Mutations in an antibody Fv directed at a nucleotidyl transferase domain protein

The target was a polymerase nucleotidyl transferase domain-containing protein from Sulfolobales.

Target sequence: MEDVISKRERERRKVIEIVRSYANSLKGKYTVFLIGSYARGDFNVWSDIDVLLIGDFQGNLLERLLRLDFPPGFEVIPLTENEFDKAIKKNKPIIWDVKNKGIVLRDDLNICKKYANTIQCVNPS

Starting Fv, numbered sequentially along each chain: VH: QVQLQQWGAGLLKPSETLSLTCAVYGGSVVDDIWSWIRQPPGKGLEWIGEITYDGDTDYNPSLKSRVTMSVDTSKNQFSLKVSSVTAADTAVYFCARNSNSVAGMDVWGKGTTVTVSS VL: QSVLTQPPSASGTPGQRVSISCSGSSSLAGLLGVWWYQQLPGTAPKLLIFQNNKRPSGVPDRFSGSKSGTSASLAISGLRSEDEADYYCAAYDYSLDLWVFGTGTKVTVL

Structure prediction before any mutation:
């Protein structure tokens, strides 16, 4: 008989693989983190899937989101590398999420090596 | 734990410069990010900006042209100046710590009431 | 500029549950993380909830938070007279690089 802990870990793992699939389908160079409650494991049935997407974006945040085709239930924050660099230097809230069990799913920009002194990247696969 | 004490002149005339100081006790200005927030009488909270110990600032765009923040690491203090004040700058001004542990403003000063005469 | 909209007021009797909503505009596409502050009359705001549902040390567990999409909620269970205060949500706007506070909700204990 499966306990509650095993069911939650399987759900978390399913979400990780779903996000990994979308991350790998993106054309171009990106670094992708799964963050938030699914990354930490403290999600509930109402939780969004929170994704930090770093890439060569143009325009404001809304214009970037309109060009991305993530399904419903995803909360995507599309930052340029310069915006991420500023977020690191200023410890913006999204960096708290990256540091607190953020999961790197794709790292074309070598963010994990560049910021090894600030963040510890984890990829469970 | 960390406590903030703030002070500054509370009564100003139009066109004067508002100047407030916040002292950090039980911690160091080099460890966190330091913010100023204001609240006009009977109104909500407005974030003014933040500063790190090396002098790097971010200001609310609506106030940016009039706002200057500074840090004095030797005194463990940070400060706010708002130039060319008007009656619209009448508010309670709070300093706050934007801490790494919650990535947000978790420790607040008690506030300084600033009144700009008409 | 981004706006976090809250109902202007909410009320309940002692022991009841009160919920306060916080909704982002389209310029905030998603509320990645929401903070909640309590402001008792004549005092500085106090952090109740960070990152949607986390409580700092010393905050009673009758305060809880949640988020779904562009909407967040603070719930106060077991309402007490000392909960009569103004409540503000807050979030970071990544496109403008500023903190945005909600419009505020006055909670009255009847």
């Amino acid at each position: 008989m499966e306990d509650v802990i095993s069911k939650r870990e399987r759900e978390r793992r399913k979400v990780i693989e779903i996000v990994r699939s979308y991350a790998n389908s993106l054309k171009g160079k990106y670094t992708v983190f799964l963050i938030g409650s699914y990354a930490r494991g403290d999600f509930n049935v109402w939780s969004d899937i929170d994704v930090l997407l770093i890439g060569d974006f143009q325009g404001n945040l809304l214009e970037r989101l309109l060009r991305l085709d993530f399904p419903p239930g995803f909360e995507v924050i599309p930052l340029t590398e310069n915006e991420f660099d500023k977020a690191i230097k200023k410890n913006k809230p999204i960096i708290w999420d990256v540091k607190n069990k953020g999961i790197v799913l794709r790292d074309d920009l070598n963010i994990c090596k560049k910021y090894a002194n600030t963040i510890q990247c984890v990829n469970p696969s | 734990q960390v406590q903030l004490q703030q002070w500054g002149a509370g009564l100003l005339k139009p066109s004067e410069t508002l100047s407030l100081t916040c002292a950090v006790y039980g911690g160091s200005v080099v460890d966190d990010i330091w913010s100023w927030i204001r609240q006009p009488p009977g109104k909500g909270l407005e974030w003014i900006g933040e500063i790190t110990y090396d002098g790097d600032t971010d200001y609310n765009p609506s106030l940016k042209s009039r706002v200057t923040m500074s840090v004095d690491t030797s005194k463990n203090q940070f400060s706010l100046k708002v130039s060319s004040v008007t009656a619209a700058d009448t508010a309670v001004y709070f300093c706050a710590r934007n801490s790494n542990s919650v990535a947000g403003m978790d420790v607040w000063g008690k506030g300084t009431t600033v009144t700009v005469s008409s | 500029q981004s706006v976090l909209t809250q109902p202007p007021s909410a009320s309940g009797t002692p022991g009841q549950r009160v919920s306060i909503s916080c909704s982002g505009s389209s310029s905030l596409a998603g509320l990645l993380g929401v903070w909640w502050y309590q402001q008792l009359p004549g005092t500085a705001p106090k952090l109740l909830i960070f990152q949607n549902n986390k409580r700092p040390s010393g905050v009673p567990d009758r305060f809880s938070g949640s988020k779904s999409g562009t909407s967040a909620s603070l719930a106060i269970s077991g309402l007490r007279s000392e909960d009569e205060a103004d409540y503000y949500c807050a979030a970071y706007d990544y496109s403008l690089d500023l903190w945005v506070f909600g419009t505020g909700t006055k909670v009255t204990v009847l």

All structures and binding outcomes described here were computed, and none was measured.

1. Light-chain G30D replaced a CDR-L1 glycine that grazed target E75. Its predicted effect on binding was detrimental, and the starting design remained the parent sequence. The aspartate found no lasting partner, and its negative charge may have been unwelcome so near the target's glutamate.

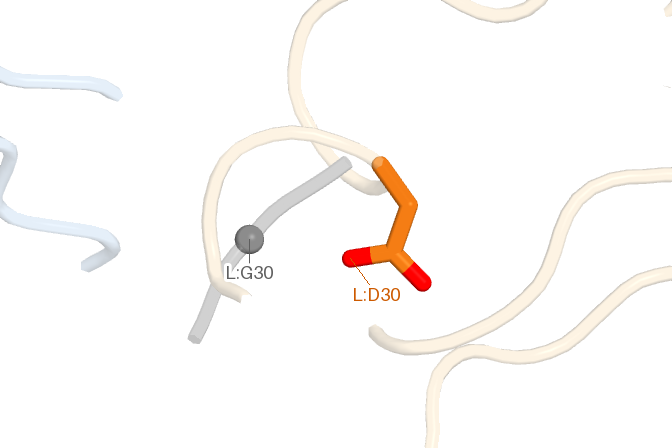
Light-chain G30D, with the old binder laid onto the new pose and no target residue near enough to draw (close-ups show old side chains in gray, new ones in orange and the target in blue). Only one of the repeated predictions is pictured each time, with dashes for its possible hydrogen bonds; the discussion ignores those that don't recur across predictions.

2. Light-chain Q51M altered a CDR-L2 glutamine that rested against target W96. Predicted binding improved greatly, and this mutant became the parent sequence. Methionine kept that contact and also reached target D97; its flexible, nonpolar side chain probably suited the tryptophan ring better than an amide did. Elsewhere, heavy-chain S99 and light-chain N53 gained hydrogen bonds to target N91 and D42, respectively, while light-chain D97 lost its salt bridge to target K86.

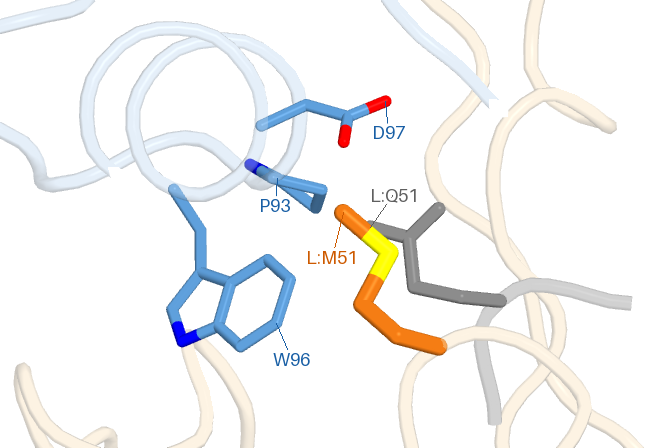
Light-chain Q51M beside target P93, W96 and D97.

3. Heavy-chain I33V was paired with light-chain D97E. The CDR-H1 isoleucine lay against target K90 and N91, while the CDR-L3 aspartate had no stable contact. This mutant was expected to bind more strongly than the parent sequence, which it replaced. Valine kept the same partners, the glutamate stayed free, and the backbone hydrogen bond with target N91 passed from heavy-chain S99 to heavy-chain N98. The smaller valine may have let the target loop settle differently, but neither mutation was tried alone.

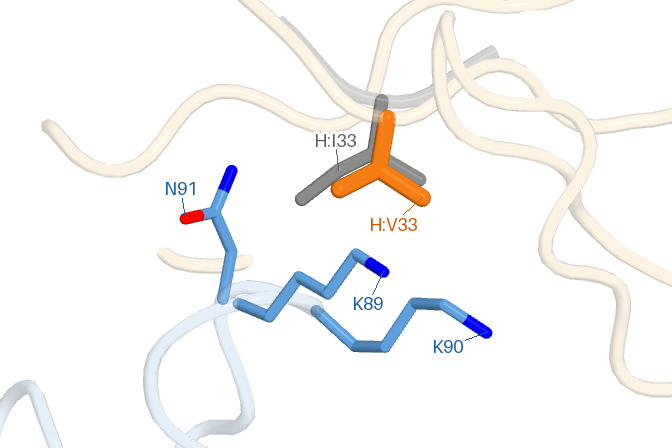
Heavy-chain I33V beside target K89, K90 and N91.

4. Heavy-chain E50D/D58N/S99R was combined with light-chain S95W. In CDR-H2, E50 formed a salt bridge with target K92, and D58 with target K86 and K90; the CDR-H3 and CDR-L3 serines brushed target N91 and L61, respectively. As for binding, the set was predicted to hurt it severely and was discarded. No reliable bound arrangement emerged. Shortening one acid and neutralizing another could have weakened the pairing with the lysines, although the bulky replacements for serine might also have interfered.

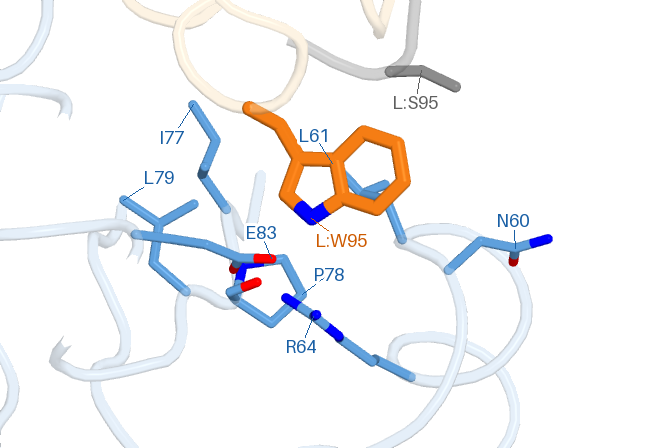
Light-chain S95W, laid onto the parent's pose, near target L61, R64, I77 and E83.

5. Heavy-chain V33D put an acid in place of the CDR-H1 valine that touched target K90 and N91. If tested, it would be expected to fall far behind the parent sequence, which was kept. Aspartate still met target K90 but formed no salt bridge and lost the contact with target N91. The likely cost was stripping water from a carboxylate without giving it a well-placed partner.

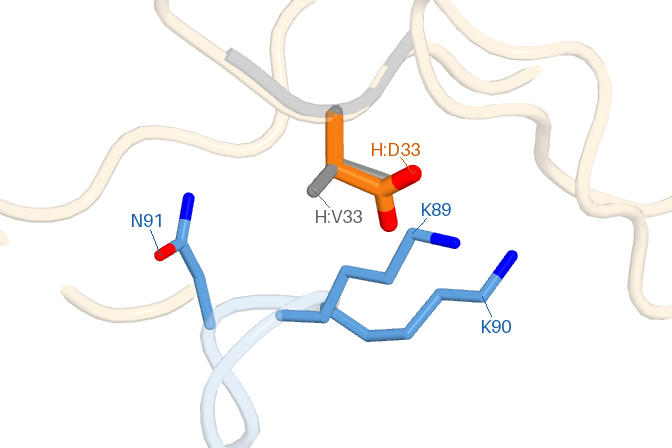
Heavy-chain V33D with target K89, K90 and N91.

6. Light-chain W99V exchanged the CDR-L3 tryptophan that lay against target P93. In the prediction, the mutant bound far less strongly, and it was dropped. Valine made no lasting contact, and light-chain M51 also lost its hold on target P93 and D97. Proline rings stack well on aromatic faces, and valine was presumably too small to supply such a surface.

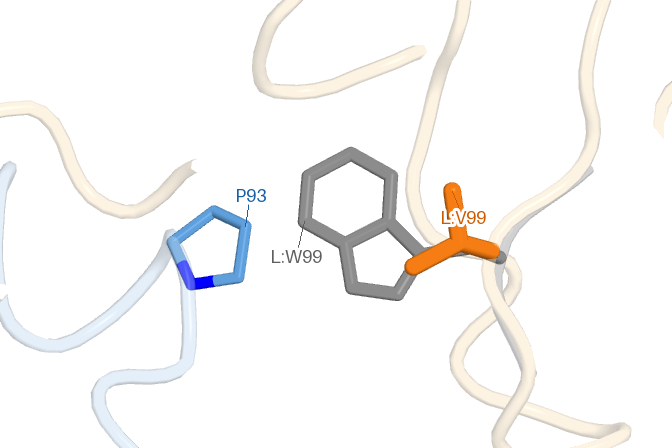
Light-chain W99V and target P93.

7. Heavy-chain N100A came with the reversion light-chain E97D. The CDR-H3 asparagine only skimmed target N91 and W96, and the CDR-L3 glutamate had no regular partner. The computed effect on binding was neutral, so the parent sequence stood. Alanine made the same marginal contacts and aspartate remained free, suggesting that neither side chain contributed much.

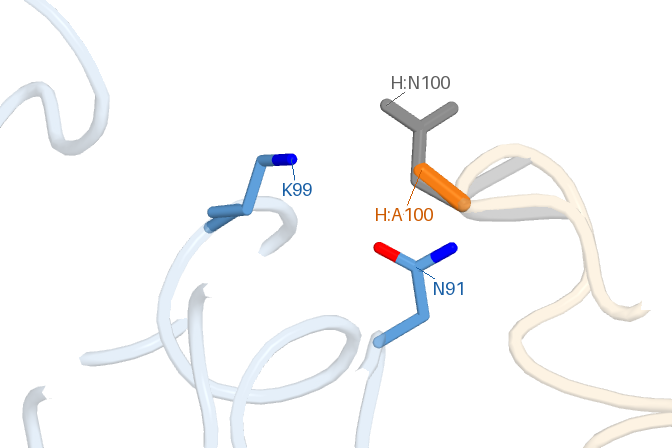
Heavy-chain N100A near target N91 and K99.

8. Heavy-chain D58T was joined by light-chain Y94F. The CDR-H2 aspartate paired with target K86 and K90, while the CDR-L3 tyrosine touched target I77 and I94 and hydrogen-bonded to the latter's backbone. Modelled binding worsened, and neither mutation was retained. Threonine offered only a hydrogen bond to target K90, and phenylalanine, lacking the hydroxyl, kept only target I77. Either the lost salt bridges or the lost backbone bond could have been responsible.

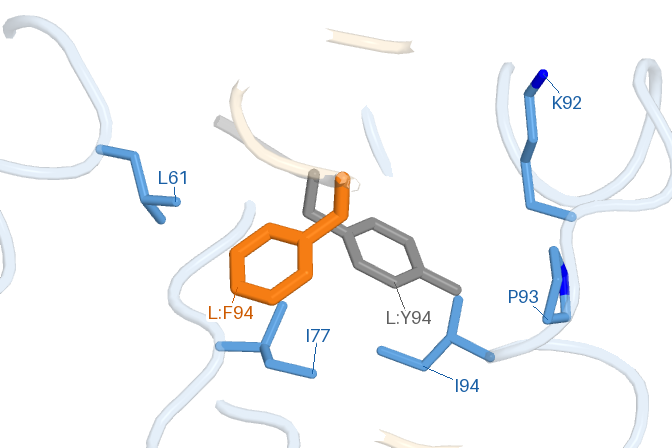
Light-chain Y94F among target L61, I77, K92, P93 and I94.

9. Heavy-chain V30T/N100P accompanied light-chain M51Q/K54R. The CDR-H1 valine had no stable contact, and the CDR-H3 asparagine grazed target N91 and W96. In CDR-L2, M51 touched target P93, W96 and D97, and K54 lay on target W96. Binding was expected to be on par with that of the parent sequence, which stayed. Threonine remained free and proline met target N91. Glutamine and arginine both kept target W96, the former hydrogen-bonding to the backbone of target P93 and the latter forming a salt bridge with target D42, despite the like charge of target R40 nearby. These gains may have offset the loss of methionine.

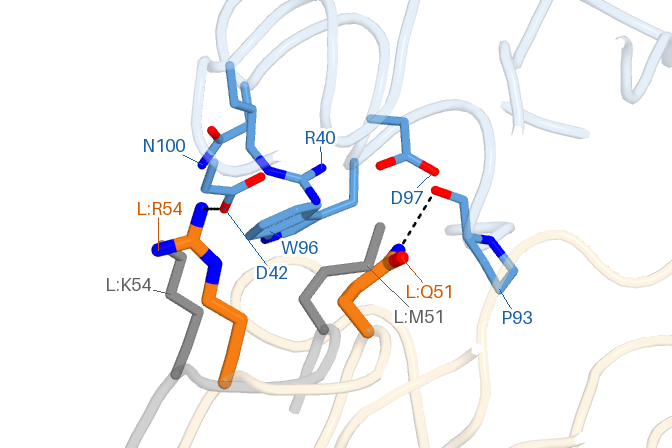
Light-chain M51Q/K54R with target R40, D42, P93, W96 and D97.

10. Heavy-chain T52S/T57Q/N100H was combined with light-chain Y94E. In CDR-H2, T52 rested on target K90 and T57 brushed it. The CDR-H3 asparagine skimmed target N91 and W96, and the CDR-L3 tyrosine held target I77 and I94. This combination was predicted to hurt binding badly and was set aside. Histidine hydrogen-bonded to target N91, and glutamate preserved the backbone bond to target I94. However, glutamate lost target I77, serine lost target K90, and heavy-chain D54 and D56 lost their salt bridges to target K89. The added hydrogen bonding apparently could not repay these losses.

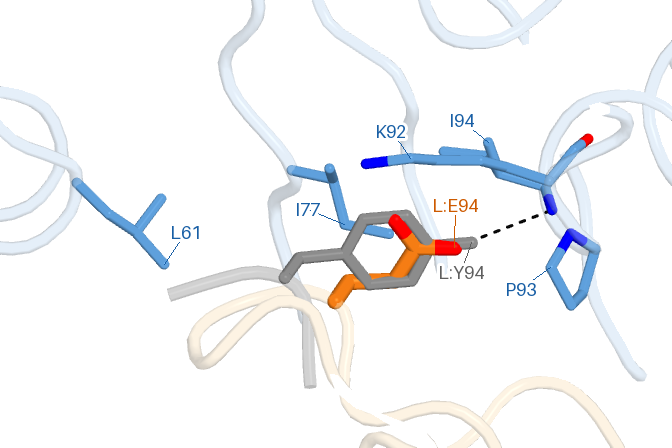
Light-chain Y94E among target L61, I77, K92, P93 and I94.

11. Heavy-chain E50Y/T52E/D56Y/A103T changed CDR-H2 and CDR-H3. The glutamate had paired with target K92 and the aspartate with target K89 and K90, while the threonine touched target K90 and the alanine target W96. If tested, the mutant would be expected to trail the parent sequence by a wide margin, and it was not adopted. It could not be placed on the target with confidence, so its contacts were unknown. Trading salt-bridging acids for bulky, neutral rings was a plausible cause.

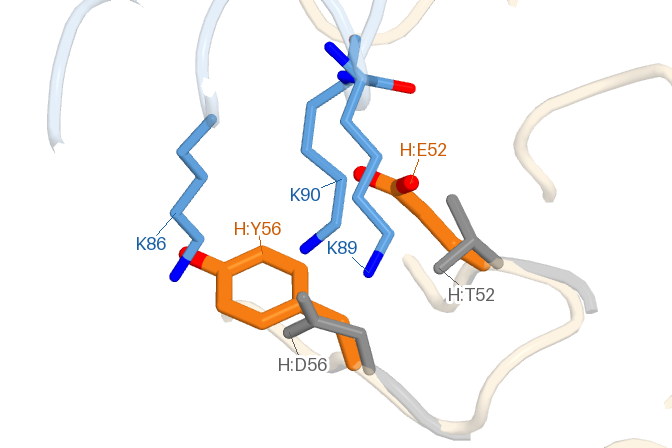
Heavy-chain T52E/D56Y, laid onto the parent's pose, beside target K86, K89 and K90.

12. Heavy-chain N100A/S101G came with light-chain L28N/L32H. In CDR-H3, N100 grazed target N91 and W96, and S101 made a backbone hydrogen bond with target W96. In CDR-L1, L28 had no steady partner and L32 touched target D50 and I77. By prediction, the mutant probably bound much less strongly, and the parent sequence was kept. The Fv shifted on the target, with histidine meeting target P93 and I94 and hydrogen-bonding to target D97. Glycine lost the bond to target W96, and light-chain Y94 let go of target I94. A more flexible CDR-H3 may have contributed, but no mutation could be singled out.

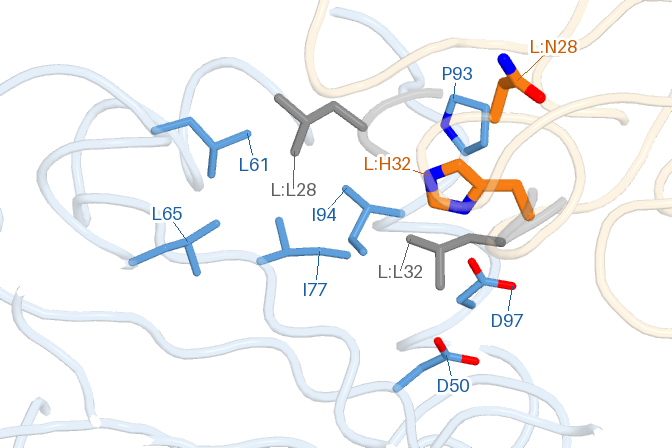
Light-chain L28N/L32H with target D50, L61, I77, P93, I94 and D97.

13. Light-chain L32F enlarged the CDR-L1 leucine that lay against target D50 and I77. The predicted effect on binding was neutral, and the leucine stayed. Phenylalanine touched only target I77, so the site seemed to tolerate a larger hydrophobic group without profiting from it.

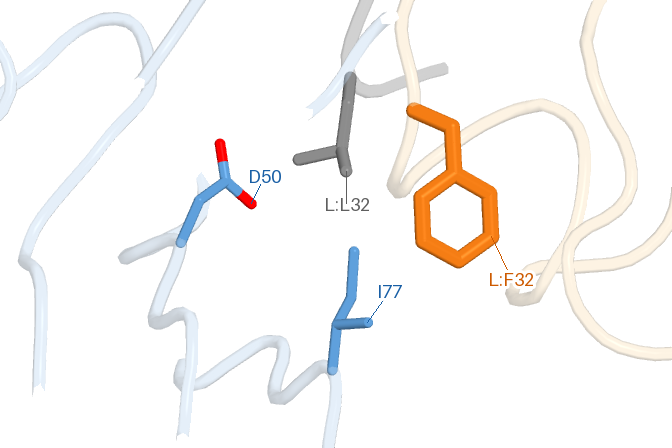
Light-chain L32F beside target D50 and I77.

14. Heavy-chain V33E replaced the CDR-H1 valine, in contact with target K90 and N91, with glutamate. Computed binding worsened sharply, and the mutant was discarded. Like aspartate, glutamate kept target K90 without forming a salt bridge and lost target N91. Heavy-chain D58 gained a salt bridge to target K92, but heavy-chain T52, D54 and D56 gave up contacts with target K89 or K90. Together, the two acids suggested that this position needed nonpolar packing despite the surrounding lysines.

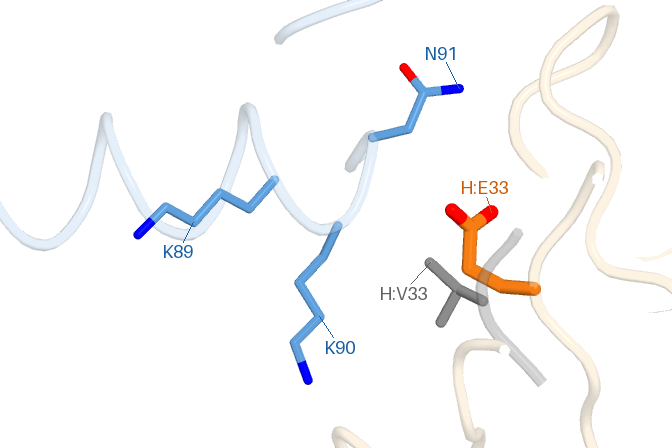
Heavy-chain V33E with target K89, K90 and N91.

15. Heavy-chain N100A was combined with light-chain G30V/L32H/K54F. The CDR-H3 asparagine skimmed target N91 and W96. In CDR-L1, G30 had no lasting contact and L32 touched target D50 and I77, while the CDR-L2 lysine lay on target W96. Binding was expected to be stronger than that of the parent sequence, and the mutant took its place. Valine reached target L61 and I77. Histidine nestled among target I35, D50, I77, I94 and D97, hydrogen-bonding to the last. Phenylalanine lay against target R40 and W96, and alanine remained marginal. Fuller light-chain packing was the likely benefit, although no mutation was isolated, and the same histidine and alanine had been present in mutant 12.

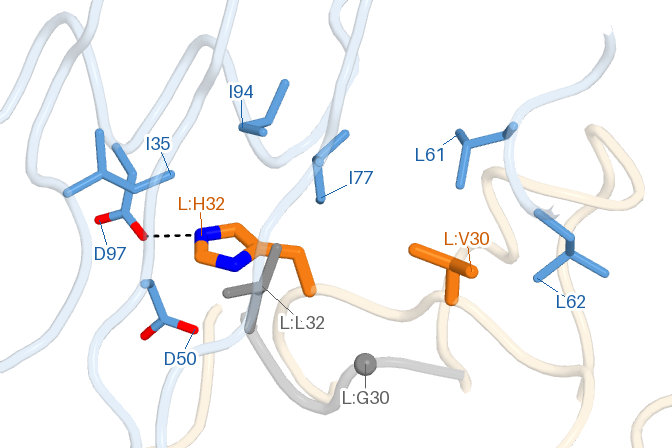
Light-chain G30V/L32H among target I35, D50, L61, I77, I94 and D97.

16. Heavy-chain S99T added a methyl group to a CDR-H3 serine that lightly touched target N91. This mutation was predicted to leave binding unchanged and was not carried forward. Threonine made the same glancing contact, presumably too peripheral to matter.

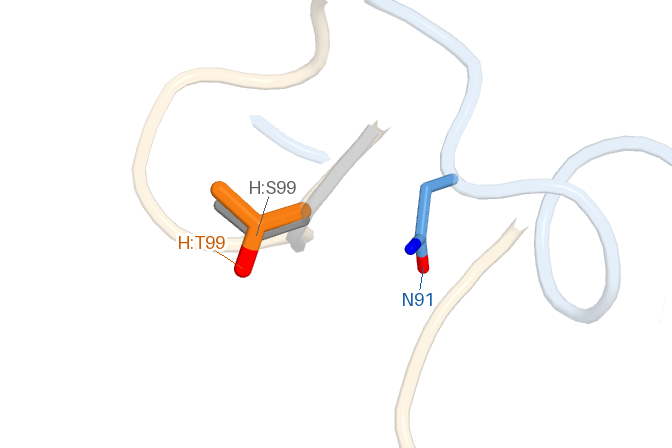
Heavy-chain S99T near target N91.

The best design was mutant 15, with predicted binding far better than that of the starting Fv and a confidently modelled interface. It carried heavy-chain I33V/N100A and light-chain G30V/L32H/Q51M/K54F/D97E.

Final sequence: VH: QVQLQQWGAGLLKPSETLSLTCAVYGGSVVDDVWSWIRQPPGKGLEWIGEITYDGDTDYNPSLKSRVTMSVDTSKNQFSLKVSSVTAADTAVYFCARNSASVAGMDVWGKGTTVTVSS VL: QSVLTQPPSASGTPGQRVSISCSGSSSLAVLHGVWWYQQLPGTAPKLLIFMNNFRPSGVPDRFSGSKSGTSASLAISGLRSEDEADYYCAAYDYSLELWVFGTGTKVTVL

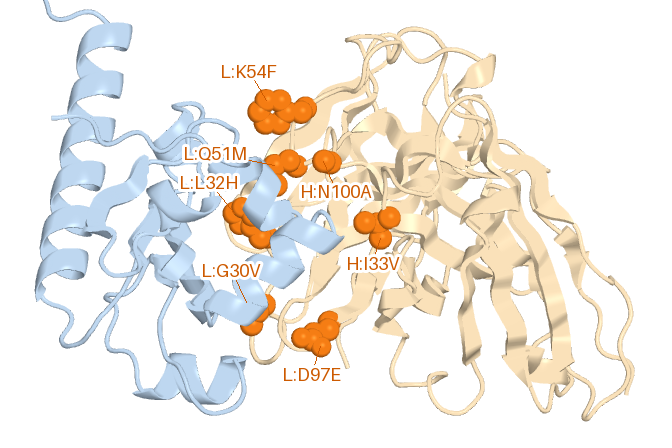
The final complex, with the target in pale blue, the binder in pale orange and side chains that differ from the start as orange spheres.

The predictions favored a binder that met the target's lysines with acids and its exposed hydrophobic residues with aromatic or other nonpolar side chains. Heavy-chain E50, D54, D56 and D58 supplied the charge for target K86, K89, K90 and K92. Beside them, heavy-chain position 33 was best served by a compact nonpolar residue against target K90 and N91, while heavy-chain N98 and S101 made backbone hydrogen bonds with target N91 and W96.

Around target P93, the models favored the aromatic rings of light-chain W35, Y92 and W99. Target W96 was covered by light-chain F50, M51 and F54, with methionine giving the clearest predicted gain from a single mutation. Near target I77 and I94, the preferred light-chain combination was a small hydrophobic residue at position 30, a histidine at 32 able to bond to target D97, and a tyrosine at 94 offering both ring and hydroxyl.

The predictions argued against acids at heavy-chain 33 or light-chain 30, against shrinking light-chain W99 and, less certainly because the mutations came in groups, against disturbing the CDR-H2 acids, heavy-chain S101 or light-chain Y94.